Side-chain swaps in a minibinder for a bacterial diphosphokinase

The target is 2-amino-4-hydroxy-6-hydroxymethyldihydropteridine diphosphokinase from the Terrabacteria group.

Target sequence: MAQVFLSLGSNLGDRKENLSRSISFLEKRLMVIKKSSLYETKPWGGLIQPYYINQIIEVRSNLPPMTFLKFTKKIERKMGRFKKGGSNSRIIDIDIIFYDRKLIKCRELTVPHLSFHKRLFVLQPMAEINSRMKIPGTTTRIYKVLNMSSDTTSVEKLI

Starting binder sequence: QEPELQDFVGKELTLEELEEFFKILANQKDSGFVYVPVEEPNGEEVWKEMSMAEFEAEMLAQQ

The predicted pose of the binder on its target:
């Protein structure tokens, strides 16, 4: 079974409930091993949007990478993620951060997630659940990336 | 000589090197491939390229 780390985020509606519902959908095909605390963050890049709540989860999966991606996209769509039509609001975002110790590059999927190392809202919850994990392809551990981060985004643990 | 993905693989990276590593990964061809770690008899890891199709077929065969 593959070890997969997912970043979950919501900035619309009942954000905590949205994360909880997304996990319930994921559990239909995946085994959830660990869940980080919830973290509240300001939107990245100065966008005018409601604040996100983010969470990292560790799962076990028998799904190959592209099938896994399709599964996560189906959940996002089912929960009401809009295509173009005048709304950028997102009830749920599900991003694949790591898939085992693999480097993956194809048209629709790049793993590790290319921006995770710049995002405190990923690094902090990731370090909470596995601070010593090596970034795939390297011997650099998560806690070192967190310590080197210059991201000034306000990221606060809830609970 | 342009940096290649293999120049960074298996090393402890500074933040600047990590940025370059992800830029190189992002600029790889979209043909669909996976790099997998393989441990050599001497205990060193080497990273080998597989096509996505080969990787997924092997993963399903081991289920």
């Amino acid at each position: 079974m593959a070890q997969v780390f997912l970043s979950l985020g919501s900035n619309l509606g009942d954000r905590k409930e949205n994360l909880s519902r997304s996990i319930s959908f994921l559990e239909k095909r995946l085994m959830v091993i660990k869940k980080s605390s919830l973290y509240e963050t300001k939107p990245w890049g100065g966008l005018i949007q409601p604040y996100y709540i983010n969470q990292i989860i560790e799962v076990r999966s028998n799904l190959p990478p592209m099938t896994f991606l399709k599964f996560t996209k189906k959940i996002e769509r089912k929960m009401g993620r809009f295509k173009k039509g005048g709304s950028n609001s997102r009830i749920i975002d599900i991003d694949i951060i790591f898939y085992d110790r693999k480097l993956i590059k194809c048209r629709e999927l790049t793993v590790p997630h290319l921006s995770f190392h710049k995002r405190l809202f990923v690094l902090q919850p990731m370090a909470e659940i596995n601070s010593r994990m090596k970034i795939p392809g390297t011997t650099t551990r998560i806690y070192k990336v967190l310590n080197m981060s210059s991201d000034t985004t306000s990221v606060e643990k809830l609970i | 000589q342009e940096p290649e993905l293999q120049d960074f693989v298996g090393k402890e990276l500074t933040l600047e090197e990590l940025e370059e590593f992800f830029k190189i990964l992002a600029n790889q061809k979209d043909s669909g491939f996976v790099y997998v770690p393989v441990e050599e008899p001497n205990g060193e890891e080497v990273w080998k390229e597989m096509s996505m199709a080969e990787f997924e077929a092997e993963m399903l065969a081991q289920q």

All structures and binding effects described here are computed predictions, and none has been measured.

1. What does E12L/F22Y/D30N do to the starting binder? It is predicted to diminish binding, so the start remains the baseline. Replacing the binder's Glu12 and Asp30 removes salt bridges to target Lys144 and Lys105. In the first helix, Tyr22 hydrogen-bonds to the backbone of target Pro136 but gives up the phenylalanine's contact with Leu114. The lost charge pairs may contribute, though no swap is tested alone.

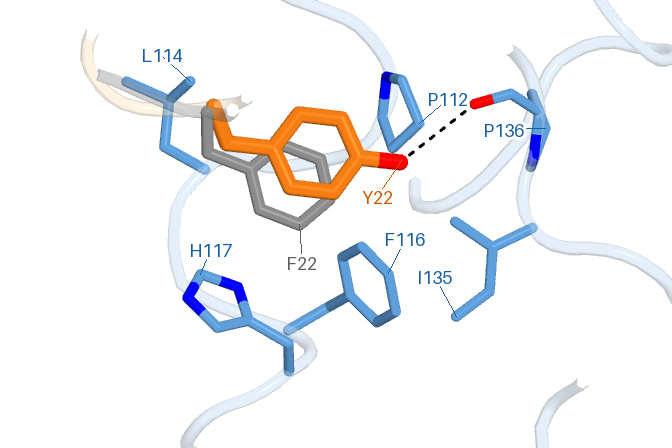
F22Y near target Pro112, Leu114, Phe116, His117 and Pro136, with the old side chain gray, the new one orange and target residues blue. In every panel, a dashed line is a polar contact in that particular model; some don't hold up in repeat predictions, and the text doesn't count them.

2. How does L5M/L25Q fare? It underperforms in silico by a wide margin and is dropped. Binder position 5 only grazes target Leu103 with either residue. Leu25, in the first helix, rests against target Thr110 and Leu114, whereas Gln25 leaves Leu114 and hydrogen-bonds to the backbone of Ile104 and Val111. Those bonds probably fail to repay the cost of moving a polar amide out of water and into a greasy site.

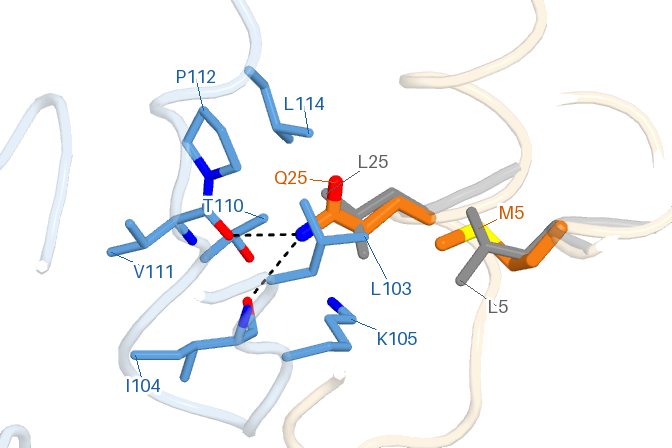
L25Q and L5M with target Leu103, Ile104, Thr110, Val111 and Leu114.

3. What comes of M59S/Q63E, near the binder's C-terminus? Predicted binding is essentially unchanged, and the baseline stays. Ser59 still touches target Pro64, as the longer methionine does, while Glu63 lets go of target Asn62. This end of the binder appears tolerant.

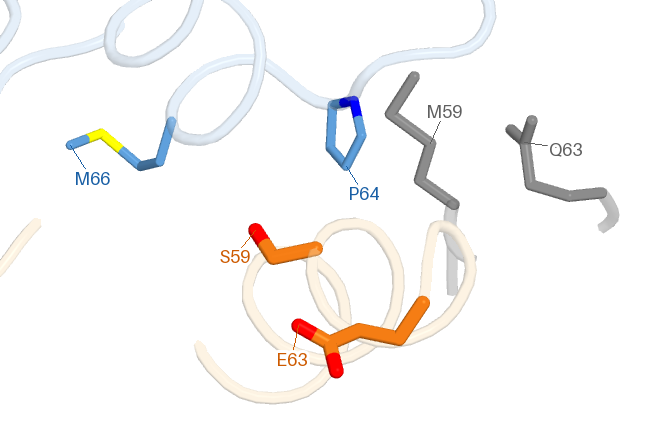
M59S and Q63E near target Pro64 and Met66, with the old binder laid onto the new pose.

4. What about E12D/Q63W? This design is inferior by the score and is set aside. In the binder's loop, Asp12 keeps the salt bridge to target Lys144 and the backbone bond to Thr139, and adds a hydrogen bond to Thr140. Trp63 meets target Asn62 as glutamine does. The contacts do not explain the decline.

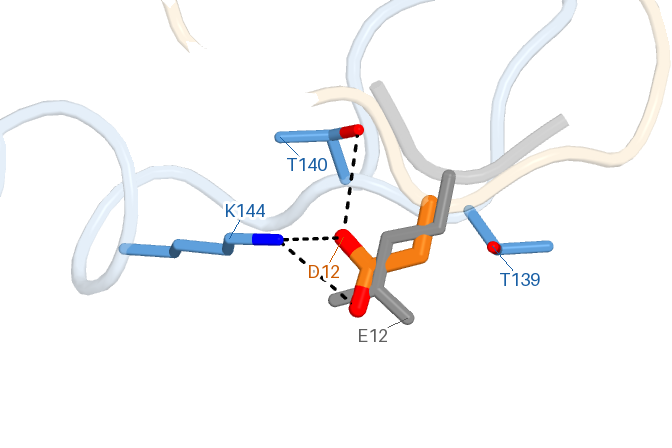
E12D with target Thr139, Thr140 and Lys144.

5. How does V34I/E56L compare with the baseline? It is predicted to bind more weakly and is not kept. On the binder's first strand, Ile34 touches target Lys102 and Ile104 just as valine does. In the second helix, Glu56 lies along target Pro64, Pro65 and Met66 and hydrogen-bonds to the Met66 backbone. Leucine cannot make that side-chain bond and reaches only Pro64, making it the likelier cause.

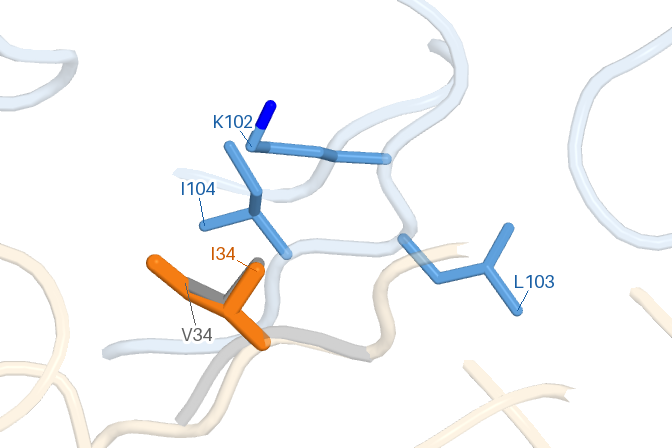
V34I with target Lys102, Leu103 and Ile104.

6. What is the effect of Y35V/Q63L? It is computed to be about neutral, leaving the baseline in place. The binder's Val35 preserves both the backbone hydrogen bond and the side-chain contact with target Leu103, so an aromatic ring seems unnecessary on this part of the strand. Leu63 loses touch with target Asn62.

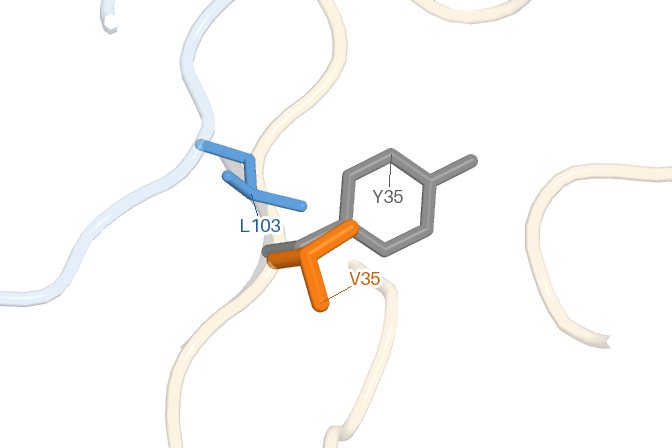
Y35V beside target Leu103.

7. What happens with W47Y/M52L? The pair is predicted to boost binding and becomes the baseline. On the binder's second strand, tyrosine gives up tryptophan's contact with target Pro136, but stays against Leu103 and Gly137 and hydrogen-bonds to the backbone of Arg101 and Gly137. In the second helix, Leu52 keeps target Met66 and trades Pro65 for Ile104 and Cys106. Either the polar anchoring or the new nonpolar fit could be responsible.

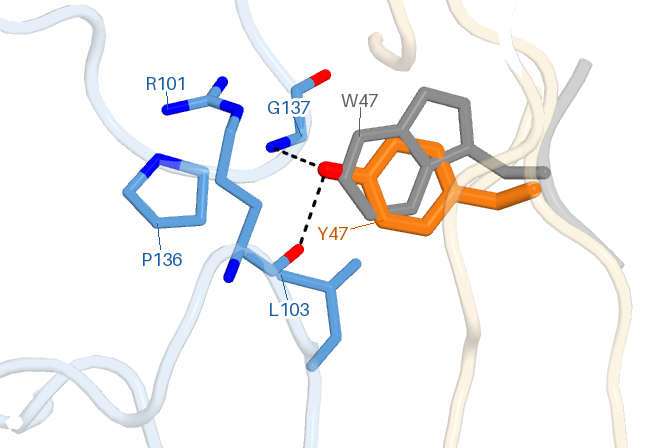
W47Y with target Arg101, Leu103, Pro136 and Gly137.

8. Where does F33L/Q63K land? It is about level with the baseline in silico and is not adopted. The binder's Leu33 loses the ring's contact with target Lys105 but retains the backbone hydrogen bond, which suggests that the main chain matters more here. Lys63 releases target Asn62, again at little apparent cost.

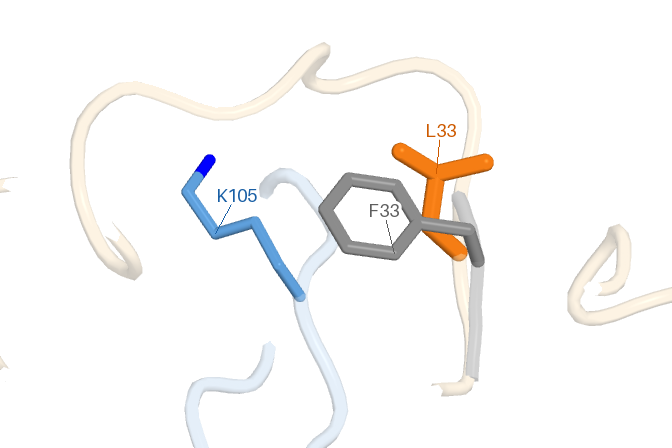
F33L beside target Lys105.

9. And F22K/E45D? This design is computed to be strongly unfavorable and is discarded. The binder's Phe22 sits against target Pro112, Phe116 and His117. Lysine finds backbone hydrogen bonds to Pro112 and His113, but brings a charge to a largely nonpolar patch. The shorter Asp45 also loses Glu45's salt bridge to target Arg101, so both swaps may contribute.

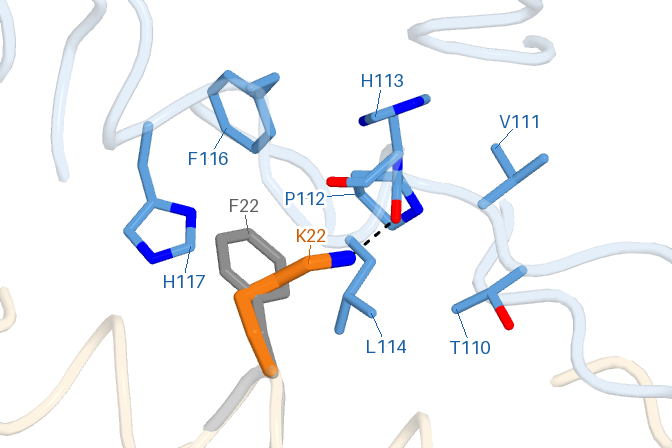
F22K with target Pro112, His113, Leu114, Phe116 and His117.

10. How does the binder respond to F21M/F33K? It is predicted to bind more tightly, and both swaps enter the baseline. In the first helix, Met21 keeps only Thr138 of the phenylalanine's target partners, dropping Leu103 and Gly137. Lys33 retains just the backbone bond to target Lys105. Meanwhile, binder Phe22 gains target Leu114 and binder Leu25 gains Leu103, so the flexible methionine may let its neighbors settle, though neither swap is isolated.

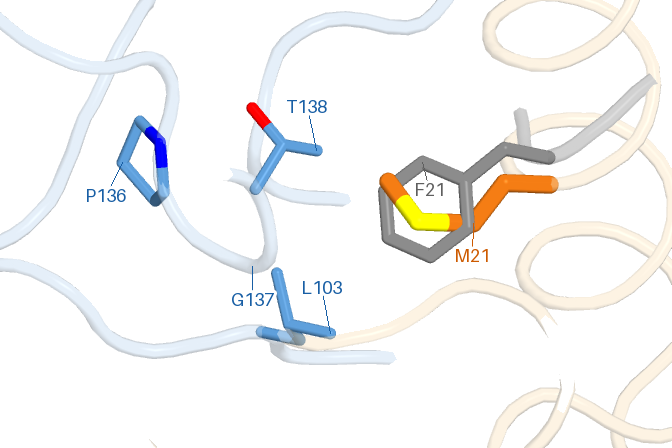
F21M with target Leu103, Pro136, Gly137 and Thr138.

11. What follows from F8Y/K33R? The score hardly moves, and the baseline stands. Binder loop position 8 only brushes target Gly137, with or without a hydroxyl. Arg33 makes the same backbone bond to target Lys105 as lysine, consistent with a position that accepts varied side chains.

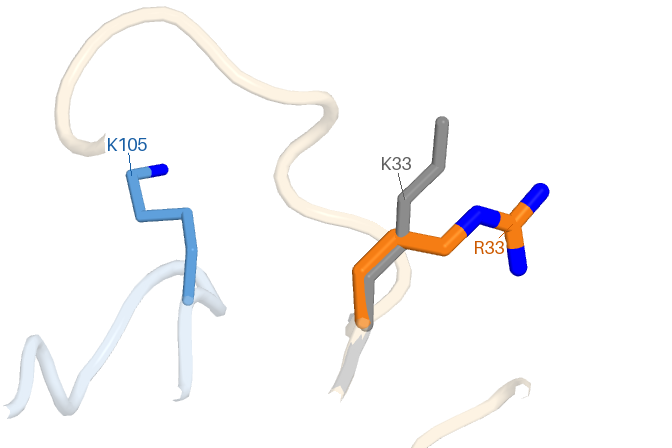
K33R beside target Lys105.

12. What does E45Q/Y47W/L52N bring? It is predicted to diminish binding sharply and is dropped. The binder's Gln45 loses the salt bridge to target Arg101, and Trp47 lacks tyrosine's bonds to the Arg101 and Gly137 backbone. Polar Asn52 abandons target Pro65, Met66 and Cys106, and nearby binder Glu56 loses its bond to Met66. A loosened second helix is a plausible part of the decline.

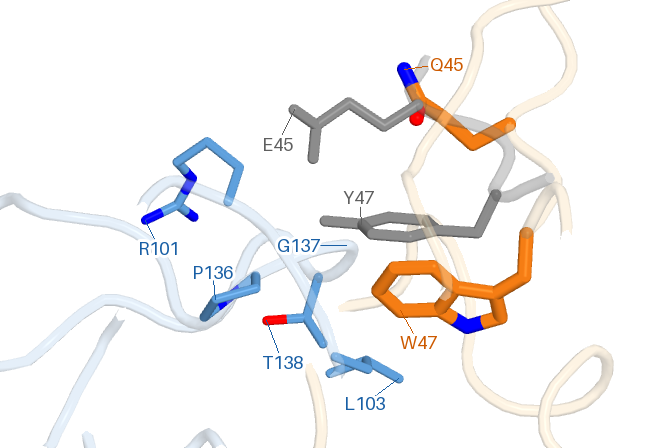
Y47W and E45Q with target Arg101, Leu103, Pro136 and Gly137.

13. How does M21I/K33W/P37D perform? It is far inferior by the score, so the baseline holds. The binder's branched Ile21 loses target Thr138, and the contacts gained by binder Phe22 and Leu25 in design 10 disappear. Trp33 keeps the backbone bond to target Lys105. Asp37 exchanges proline's contact with target Arg101 for a salt bridge to Lys102, which does not rescue the design. Poorer helix seating or the loss of proline's rigidity could be at fault.

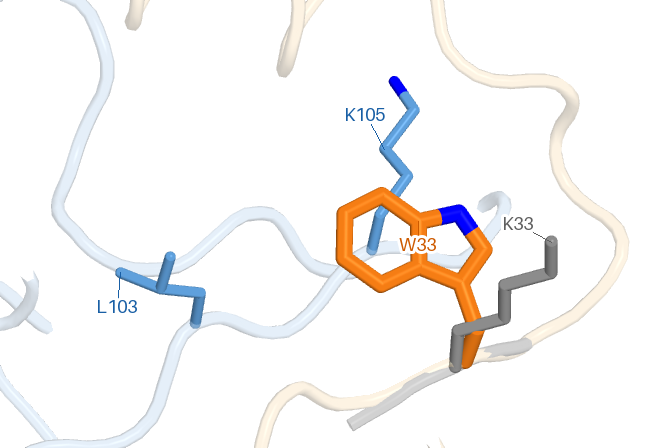
K33W with target Leu103 and Lys105.

14. What is the result of F22R/A26E/F55Y? It is predicted to bind much more weakly and is not carried forward. Like lysine earlier, the binder's Arg22 bonds to the backbone of target Pro112 and His113, and it also loses Phe116. Glu26 stays against target Leu114 and adds a backbone bond to Lys105, while Tyr55 keeps target Pro65 and Lys102. Charge on this mostly nonpolar face of the first helix is the likeliest problem.

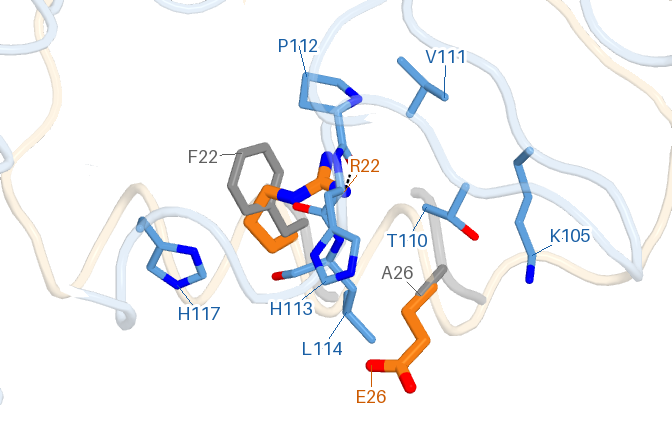
F22R and A26E with target Lys105, Pro112, His113, Leu114 and His117.

15. What does V9L/K33I/F55Y do? It outperforms the baseline in silico and replaces it. The binder's longer Leu9 settles against target Gly137, which valine only skims. Ile33, a good strand former, keeps the backbone bond to target Lys105, and Tyr55 keeps Pro65 and Lys102. The gain cannot be assigned to one swap, and it comes even though binder Glu45 and Tyr47 lose their bonds to target Arg101.

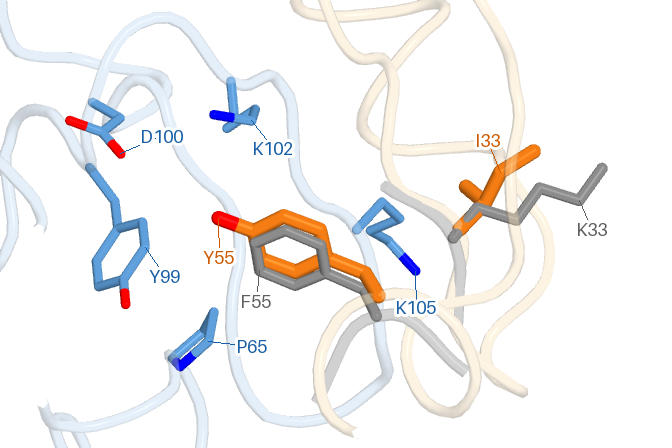
F55Y and K33I with target Pro65, Tyr99, Lys102 and Lys105.

16. How does E12N/L13A/T14D turn out? It is computed to be unfavorable and is not kept. In the binder's loop, Asn12 gains a hydrogen bond to target Thr140 but forfeits the Lys144 salt bridge. Ala13 is too short to keep leucine's contact with target Thr138, and Asp14, like threonine, scarcely reaches Met148. The backbone bonds at positions 12 and 13 survive, suggesting that side chains matter here too.

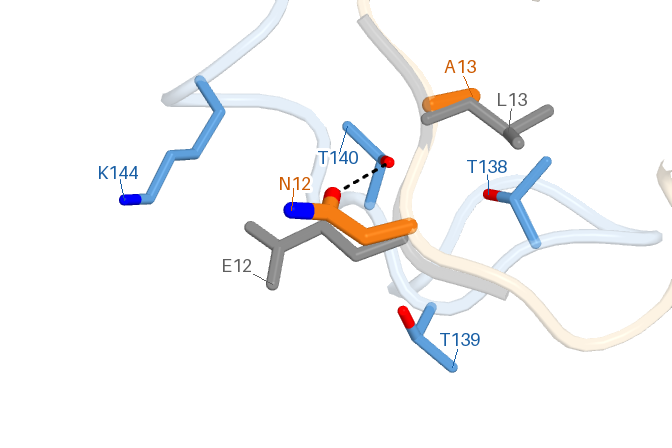
E12N and L13A with target Thr138, Thr139, Thr140 and Lys144.

The best overall is design 15, which carries V9L/F21M/F33I/W47Y/M52L/F55Y relative to the start. It is predicted to bind far more tightly than the starting binder, with a confidently modelled interface.

Final binder sequence: QEPELQDFLGKELTLEELEEMFKILANQKDSGIVYVPVEEPNGEEVYKEMSLAEYEAEMLAQQ

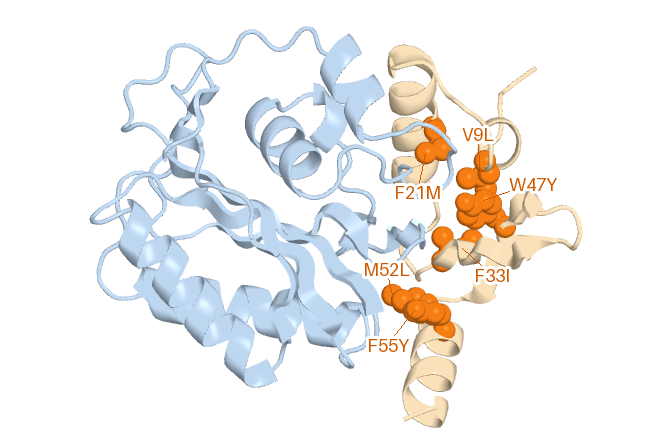
The final complex, with the target pale blue, the binder pale orange and side chains that differ from the start as orange spheres.

What does this target want from a binder? Since every design combines swaps, the preferences are inferences. The predictions favor a nonpolar face on the binder's first helix: Phe22 against target Pro112, Leu114, Phe116 and His117, Leu25 against Leu103 and Thr110, and a flexible Met21 by Thr138. Designs with a charge at 22 or an amide at 25 fare much worse in silico despite new hydrogen bonds.

They also favor backbone pairing of binder residues 10 to 13 with target Gly137 to Thr140, and of binder residues 33 and 35 with target Lys105 and Leu103. Around these sit the binder's Leu9, Leu13 and Tyr47, with Glu12 and Asp30 facing target Lys144 and Lys105. In the second helix, the predictions favor nonpolar Leu52, an aromatic ring at 55 and a hydrogen-bonding Glu56 around target Pro65 and Met66. Binder positions 33, 35, 59 and 63 appear more forgiving. The main thing to avoid is trading a nonpolar contact at 22, 25 or 52 for a polar side chain.